How does a small helical protein grip a surface of β-strands and loops where greasy side chains lie next to charged ones? Nonpolar groups gain from being covered, while charges and exposed backbone need either water or a polar partner. That is the problem posed by this site on SsgA, a Streptomyces sporulation and cell division protein, here from Streptacidiphilus.

The target sequence is: MANKTPTLRCELTAVLITGPCRPARLDLRYDPDEGFTVVLRIRAAIEATEPLPTLWRLSRDLLDEGLHVPTGIGDVRVRPLSDDWTLIERLAPDVRAVLVVGAADLRHFLGETFRLVPRGEDGCTVDWDAALRSLEA

The starting binder, a 70-residue minibinder, is: MPSESIVERLADFIRRYIEVYRARFEAKRAGDEELELELLERLREMGGEEGEVLQELLDEYWEEIEAALQ

The predicted pose of the binder on its target:
């Protein structure tokens, strides 16, 4: 008997740059019911004396493409910084932040999400068949 | 688009910063409290002094991105 598909989670070390450069902890989450989105919760790793932007909602496809080539949508850009590091940038009128994440760690997490919900099937987590059956009666 | 020189300088700073941060993790895991404290102070120094250089570098980086969007 299948239960609700669980949320995938992992915790990574990262560097956050908002002016000062600070080490951070990232709590990555992927909910198959919101299959287009990866949620990053950002926490201070050492000195938590100042509030941080704590929650980023990012396109899974943007993150996946940004592992390989510079890419961006709206105020978010993702790009490789080196073989070992991926850069996630937010640039908006009131937000200017750069997050540096281990490329292998991010790739592994995304790989787990793609095992759960394959590429191009993000919308399949919506029960379209139930909606269509209600119209076909 | 940011010049390759600016991106390379950013990558070099990040690599150096992360090397110190990883060494701090290793000291913490080894229980070397004195080394951990020294490396935390080094990170603070890099974040302050190198943060000023990094901030100027990021300002150049963002200015080039904004120019490329025009």
């Amino acid at each position: 008997m299948a239960n609700k598909t669980p949320t995938l989670r992992c915790e990574l070390t990262a560097v956050l740059i908002t002016g000062p450069c600070r080490p951070a902890r990232l709590d990555l989450r992927y909910d198959p019911d919101e299959g287009f989105t990866v949620v990053l919760r950002i926490r201070a790793a050492i000195e938590a004396t100042e509030p941080l932007p704590t929650l980023w909602r990012l396109s899974r496809d943007l993150l996946d493409e940004g592992l390989h080539v510079p890419t961006g949508i709206g105020d978010v850009r993702v790009r490789p910084l080196s073989d070992d590091w991926t850069l996630i940038e937010r640039l908006a009128p009131d937000v200017r932040a750069v997050l540096v994440v281990g490329a292998a760690d991010l790739r592994h997490f995304l790989g787990e999400t793609f095992r759960l919900v394959p590429r191009g099937e993000d919308g399949c987590t919506v029960d379209w068949d139930a909606a269509l059956r209600s119209l076909e009666a | 688009m940011p010049s390759e020189s600016i991106v390379e300088r950013l990558a070099d700073f990040i690599r150096r910063y992360i090397e110190v941060y990883r060494a701090r993790f290793e000291a913490k895991r080894a229980g070397d409290e004195e080394l951990e404290l020294e490396l935390l102070e080094r990170l603070r120094e890099m974040g302050g002094e190198e943060g000023e250089v990094l901030q100027e570098l990021l300002d150049e980086y963002w200015e080039e991105i904004e120019a490329a969007l025009q």

All structures and effects described here are computed, with outcomes taken from interface scores and not from experiment. Each mutant is made from the running best and compared with it.

## Mutant 1: positions 40, 43 and 61

What happens with L40->F, L43->V and Y61->W, all in the binder's helix 2? The mutant ranks far worse and is dropped. Originally, L40 rests on target I46, L43 grazes it, and Y61 hydrogen-bonds to target E89. Afterwards the binder cannot be placed reliably. Larger rings or the loss of the tyrosine hydroxyl could be responsible, but the three mutations cannot be separated.

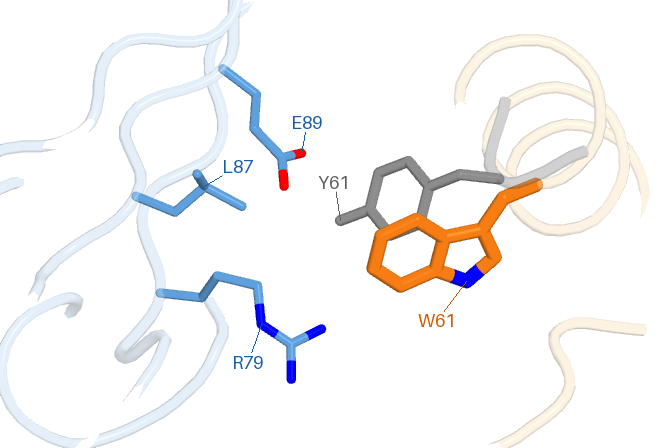
Y61->W laid onto the earlier pose near target R79, L87 and E89, with the old side chain gray, the new one orange and the target's residues blue. Only one of the repeated predictions is pictured each time, with dashes for its possible hydrogen bonds; the discussion ignores those that don't recur across predictions.

## Mutant 2: position 52

How does E52->I in helix 2 fare? It is predicted to be tolerated, ranking about level, and is not kept. E52 has no lasting target contact, whereas I52 forms a backbone-to-backbone hydrogen bond with target G19. That bond does not use the new side chain, and binder A11 meanwhile loses contact with target L81.

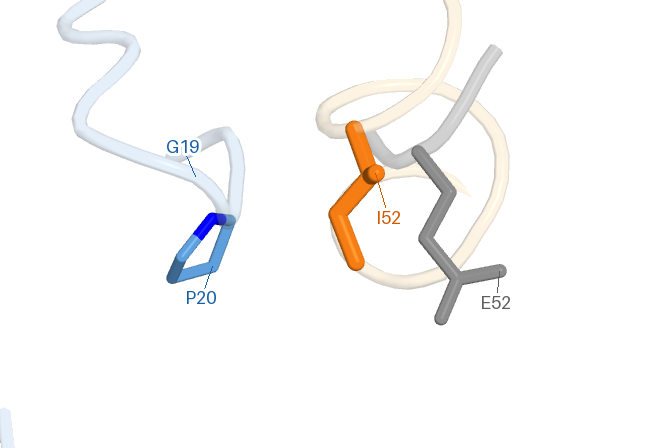
E52->I beside target G19 and P20, with the old binder laid onto the new pose.

## Mutant 3: position 11

What does A11->K do in helix 1? Predicted binding is much weaker, so alanine stays. Its methyl group lies against target L81, while the lysine mutant has no trustworthy pose. A long, charged side chain is plausibly a poor replacement beside this leucine.

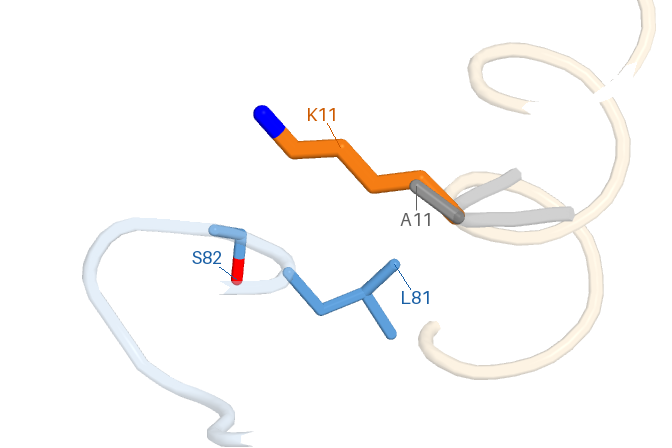
A11->K laid onto the earlier pose beside target L81 and S82.

## Mutant 4: position 11 with leucine

And what about A11->L? It also ranks worse, though less severely, and is discarded. Leucine should suit target L81 chemically, yet the alanine contact gives way to an uncertain placement. With both lysine and leucine inferior, limited room is a likelier explanation than charge alone.

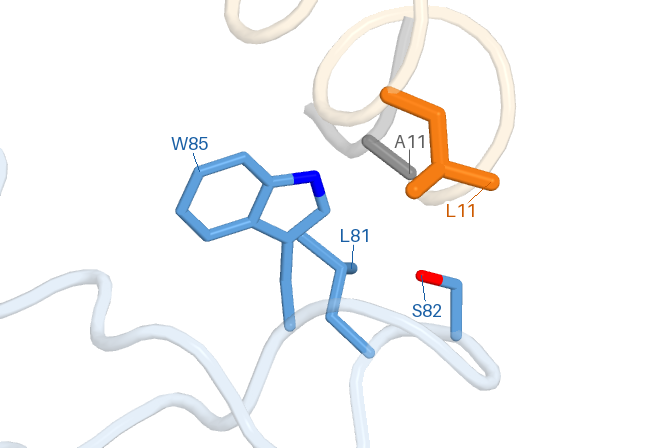
A11->L near target L81, S82 and W85.

## Mutant 5: positions 21, 43 and 61

What comes of Y21->R in helix 1 with L43->P and Y61->I in helix 2? The combination is inferior by the score and is set aside. Binder Y21 normally covers target T13, P23 and I46, with L43 brushing I46 and Y61 bonding to E89. No dependable pose remains. Two aromatic rings disappear and a proline enters a helix, and any of these changes could matter.

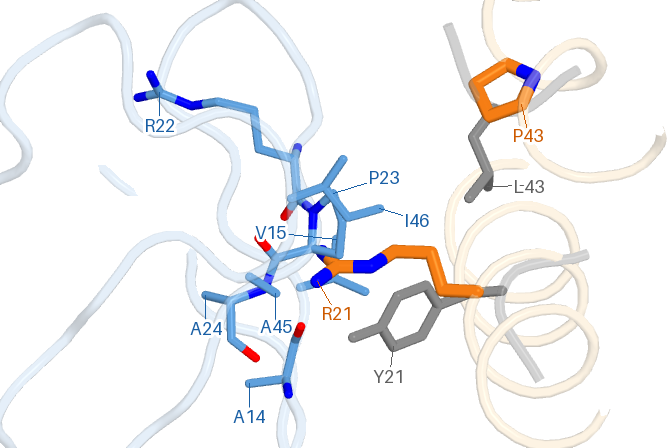
Y21->R and L43->P laid onto the earlier pose near target V15, P23, A45 and I46.

## Mutant 6: position 10

What is the effect of L10->P in helix 1? It is predicted to be severely damaging, and leucine is retained. L10 has no steady contact with the target at this stage, yet the mutant cannot be docked with confidence. Proline lacks the amide hydrogen that a helix needs, so the harm may come through the binder's own fold.

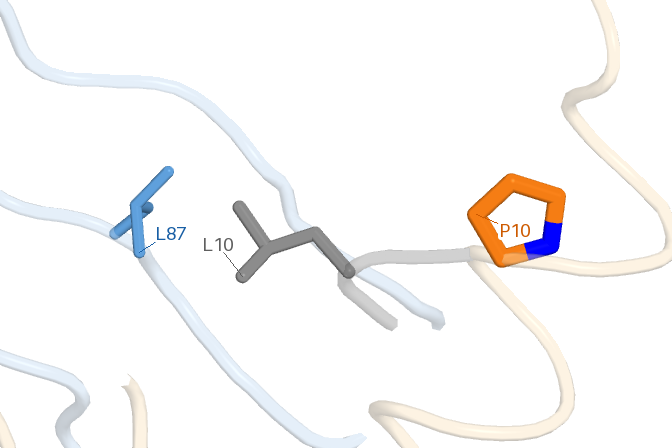
L10->P laid onto the earlier pose near target L87.

## Mutant 7: position 14

How does I14->F in helix 1 compare? Predicted binding is essentially unchanged, and the starting design remains the running best. I14 touches target V100, while the ring also reaches V15, I17, L81 and W85.

Elsewhere, the backbone of binder A11 bonds to target W85, and binder Y61 gains contacts with P80 and L81. However, A11 leaves L81, and binder Y21 and L40 both leave target I46. The gains and losses seem to cancel.

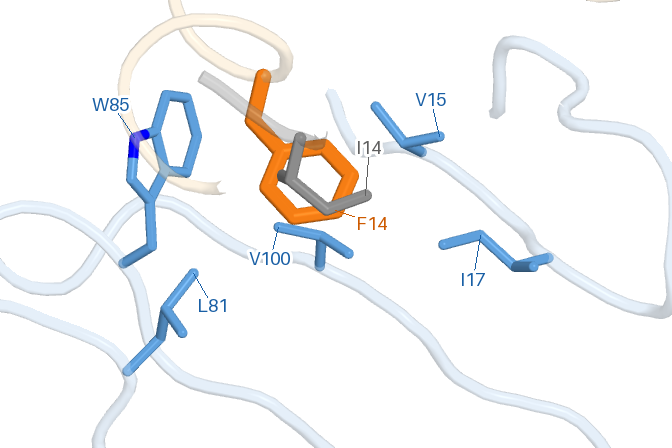
I14->F among target V15, I17, L81, W85 and V100.

## Mutant 8: positions 10, 59 and 69

What follows from L10->V in helix 1 with D59->H and L69->F in helix 2? The mutant ranks worse and is not adopted. Beforehand, D59 forms a salt bridge with target R96, L69 just reaches R77, and L10 has no stable partner. The new pose is unreliable. Histidine removes the negative charge facing R96, a possible cost, but it is not tested alone.

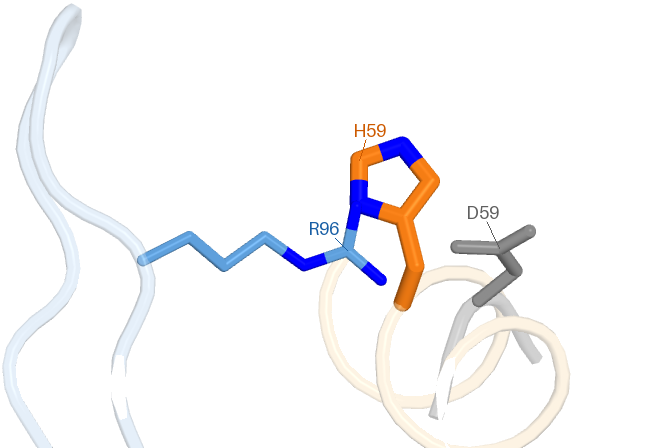
D59->H laid onto the earlier pose beside target R96.

## Mutant 9: position 18

What does I18->N bring to helix 1? Predicted binding is far weaker, and the mutation is rejected. I18 lies against target V15 and W85, and with asparagine no convincing complex emerges. A short polar amide may sit badly on this greasy patch, and asparagine is also a poor helix former.

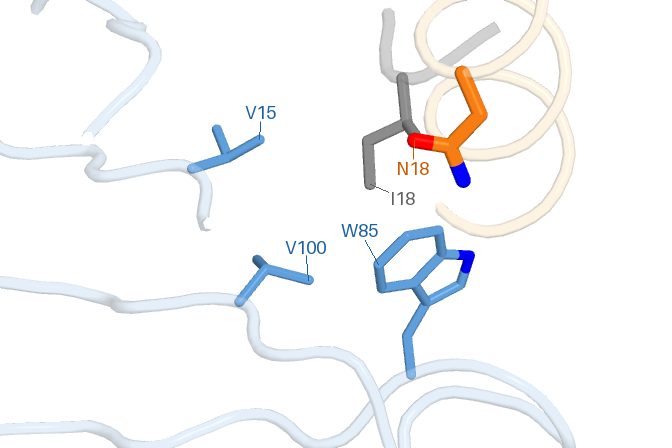
I18->N laid onto the earlier pose near target V15, W85 and V100.

## Mutant 10: position 62

How does W62->Q in helix 2 turn out? It ranks better and becomes the running best. The tryptophan presses against target E89, L91, R96 and V98, whereas glutamine only brushes R79, E89 and R96. Binder Y61 now hydrogen-bonds to the backbone of target P80 and leans on L81, which A11 leaves. A smaller, polar side chain may suit these charged neighbours and let the helix settle differently.

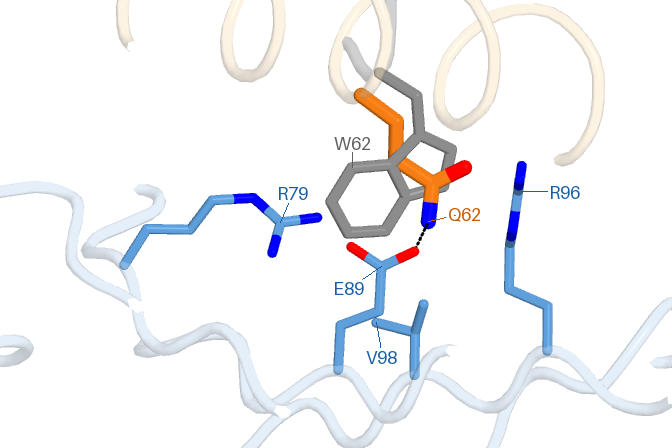
W62->Q near target R79, E89, R96 and V98, with the old binder laid onto the new pose.

## Mutant 11: position 25

What happens with F25->E in helix 1? The mutation is predicted to be advantageous and joins W62->Q in the running best. Neither side chain holds a contact with the target, so the interface contacts do not explain the gain. An effect on the binder's own surface or helix is possible.

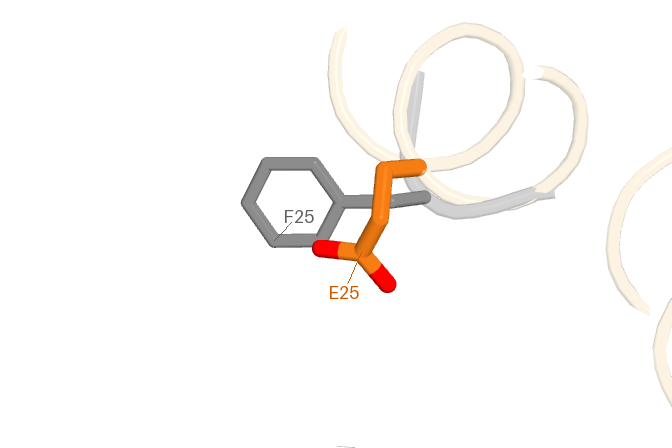
F25->E, with no target residue close enough to be drawn.

## Mutant 12: positions 14, 40 and 44

Where do I14->A in helix 1, and L40->Y and R44->K in helix 2, leave the design? It is far inferior by the score, so none is kept. In the running best, I14 nestles against target V15, W85 and V100, L40 meets I46, and R44 has no regular partner. The mutant's placement is uncertain. Alanine could leave a hollow and tyrosine could crowd I46, but their shares are unknown.

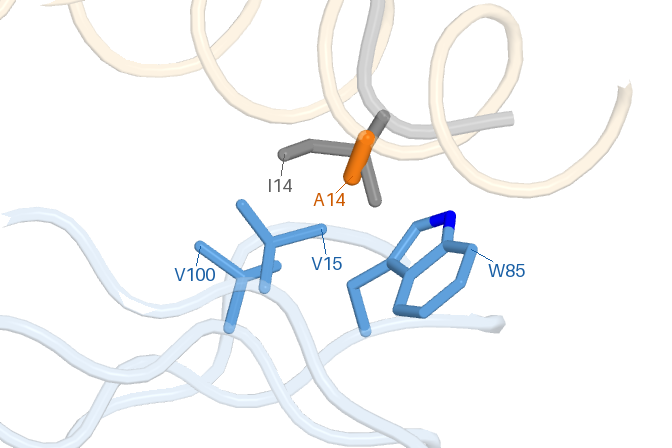
I14->A near target V15, W85 and V100.

## Mutant 13: positions 14, 18 and 24

What results from I14->L, I18->R and R24->K, all in helix 1? Predicted binding is much stronger, and all three are carried forward. L14 keeps target V15 and exchanges W85 and V100 for P23. R18 gives up the isoleucine's contact with V15 and finds no steady replacement, while K24 only skims target I46, on which R24 rested.

Binder L10 moves from target L81 to V15 and V100, and binder I6 takes up L81. Binder Y17 loses V15 and its hydrogen bond to the backbone of target C21. Helix 1 appears to reseat itself, though no single mutation can take the credit. Position 18 evidently need not be nonpolar in this arrangement, despite the asparagine result.

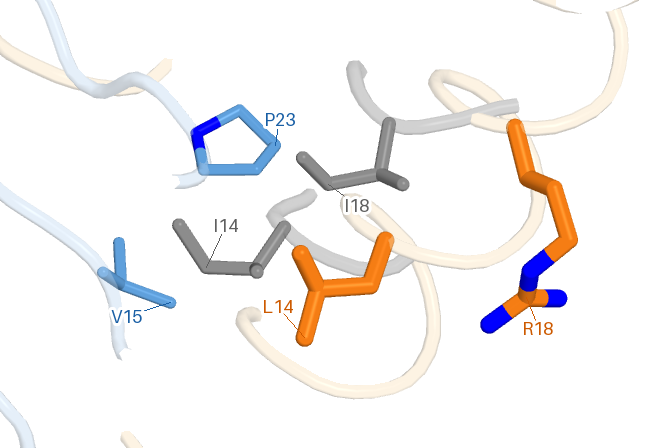
I14->L and I18->R near target V15 and P23, with the old binder laid onto the new pose.

## Mutant 14: position 10 with tyrosine

How does L10->Y fare in this setting? It ranks much worse, and leucine stays. L10 now sits against target V15 and V100, and tyrosine yields no credible pose. Its large ring and hydroxyl probably fit poorly against the two valines.

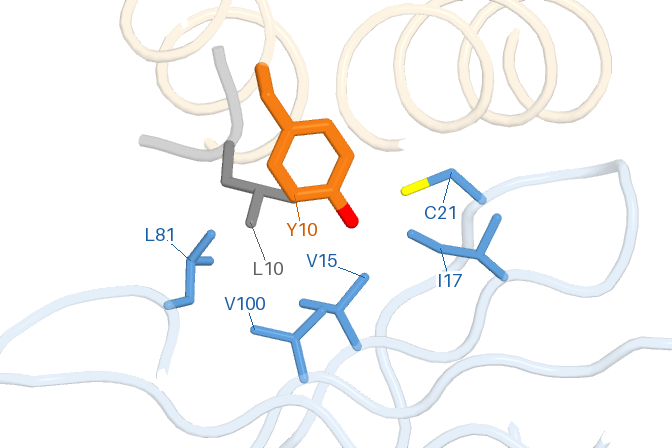
L10->Y laid onto the earlier pose among target V15, I17, C21, L81 and V100.

## Mutant 15: position 58

What does L58->H do in helix 2? The prediction is heavy damage, so the running best stands. L58 covers target L87 and V98, but the histidine mutant cannot be positioned reliably. Burying a polar ring there would likely leave its nitrogens without hydrogen-bond partners.

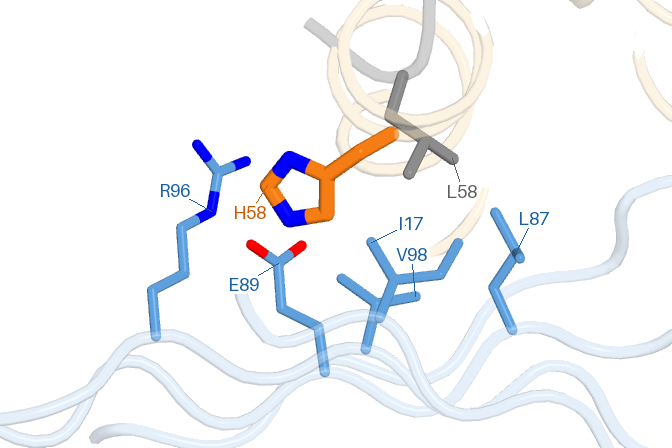
L58->H laid onto the earlier pose near target I17, L87, E89, R96 and V98.

## Mutant 16: position 51

What is the outcome of G51->V in helix 2? Predicted binding is far weaker, and glycine is kept. G51 lightly touches target G19, P20 and C21, and with valine the pose becomes doubtful. The helix seems to pass too close to this stretch to admit a branched side chain.

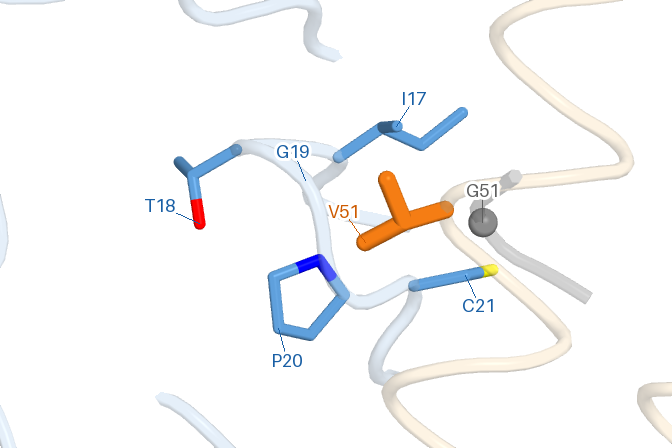
G51->V laid onto the earlier pose beside target I17, T18, G19, P20 and C21.

## Mutant 17: position 47

And G47->A, in the same helix? This mutant too ranks far worse and is dropped. G47 makes a backbone-to-backbone hydrogen bond with target C21, whereas the alanine version has no secure placement. Even a methyl group may block that close approach, or the backbone may need a shape that only glycine adopts easily.

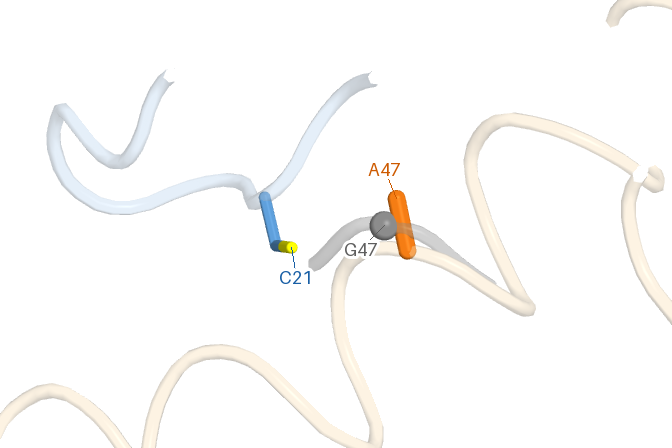
G47->A laid onto the earlier pose beside target C21.

## Mutant 18: positions 14, 54 and 59

What comes of L14->P in helix 1 with L54->M and D59->S in helix 2? The mutant is greatly inferior by the score and is not taken forward. The binder adopts a different pose: position 14 moves from target V15 and P23 to R77 and L91, and position 54 from I17 and C21 to R79 and L87. The salt bridge to target R96 disappears. Proline may distort helix 1, but the other two mutations could contribute.

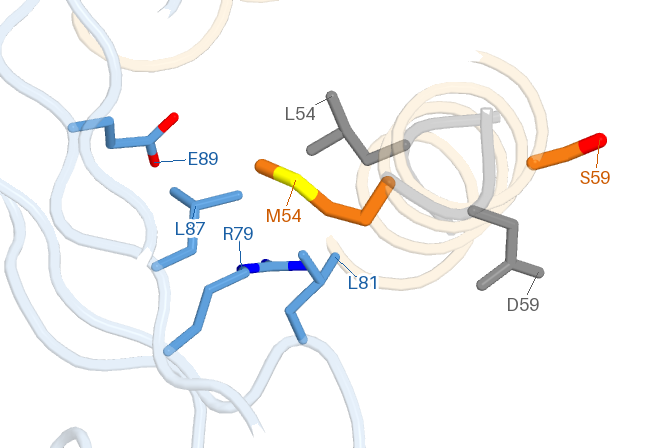
L54->M and D59->S near target R79, L81, L87 and E89, with the old binder laid onto the new pose.

## The resulting design

The overall best is mutant 13, which carries I14->L, I18->R, R24->K, F25->E and W62->Q. It ranks far better than the start, and its interface is predicted with confidence.

Its sequence is: MPSESIVERLADFLRRYREVYRAKEEAKRAGDEELELELLERLREMGGEEGEVLQELLDEYQEEIEAALQ

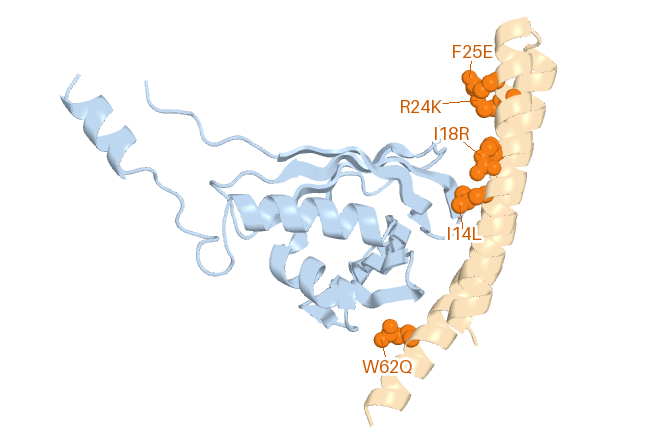
The whole final complex, with the target pale blue, the binder pale orange and the side chains that differ from the start as orange spheres.

## What this target wants

The predictions favor a nonpolar core of moderately sized side chains. On helix 1, binder I6 and V7 cover target L81, with V7 also on W85, while L10 and L14 share V15 and reach V100 and P23 respectively. On helix 2, L54 meets target I17 and C21, and L58 meets L87 and V98. The rings of binder F13 and Y17 rest on C21 and P23, and Y21, L40 and L43 surround target I46. Several of these positions are never mutated alone, so their roles are read from the model.

Beside target G19 to C21, the predictions favor glycine at binder positions 47 and 51. At the charged rim they favor polar partners: binder Q62 hydrogen-bonds to target R79 in the final model, and D59 pairs with R96. Binder Y61 and R44 bond to the target backbone at P80 and E47, and Y61 also covers L81 and L87.

The changes the predictions disfavor are added bulk at binder positions 47 and 51, lysine or leucine at 11 in the starting pose, tyrosine or proline at 10, asparagine at 18 and histidine at 58. Extra contact is no guarantee of stronger predicted binding: phenylalanine at 14 touches more without ranking better, and glutamine at 62 touches less than tryptophan yet ranks better.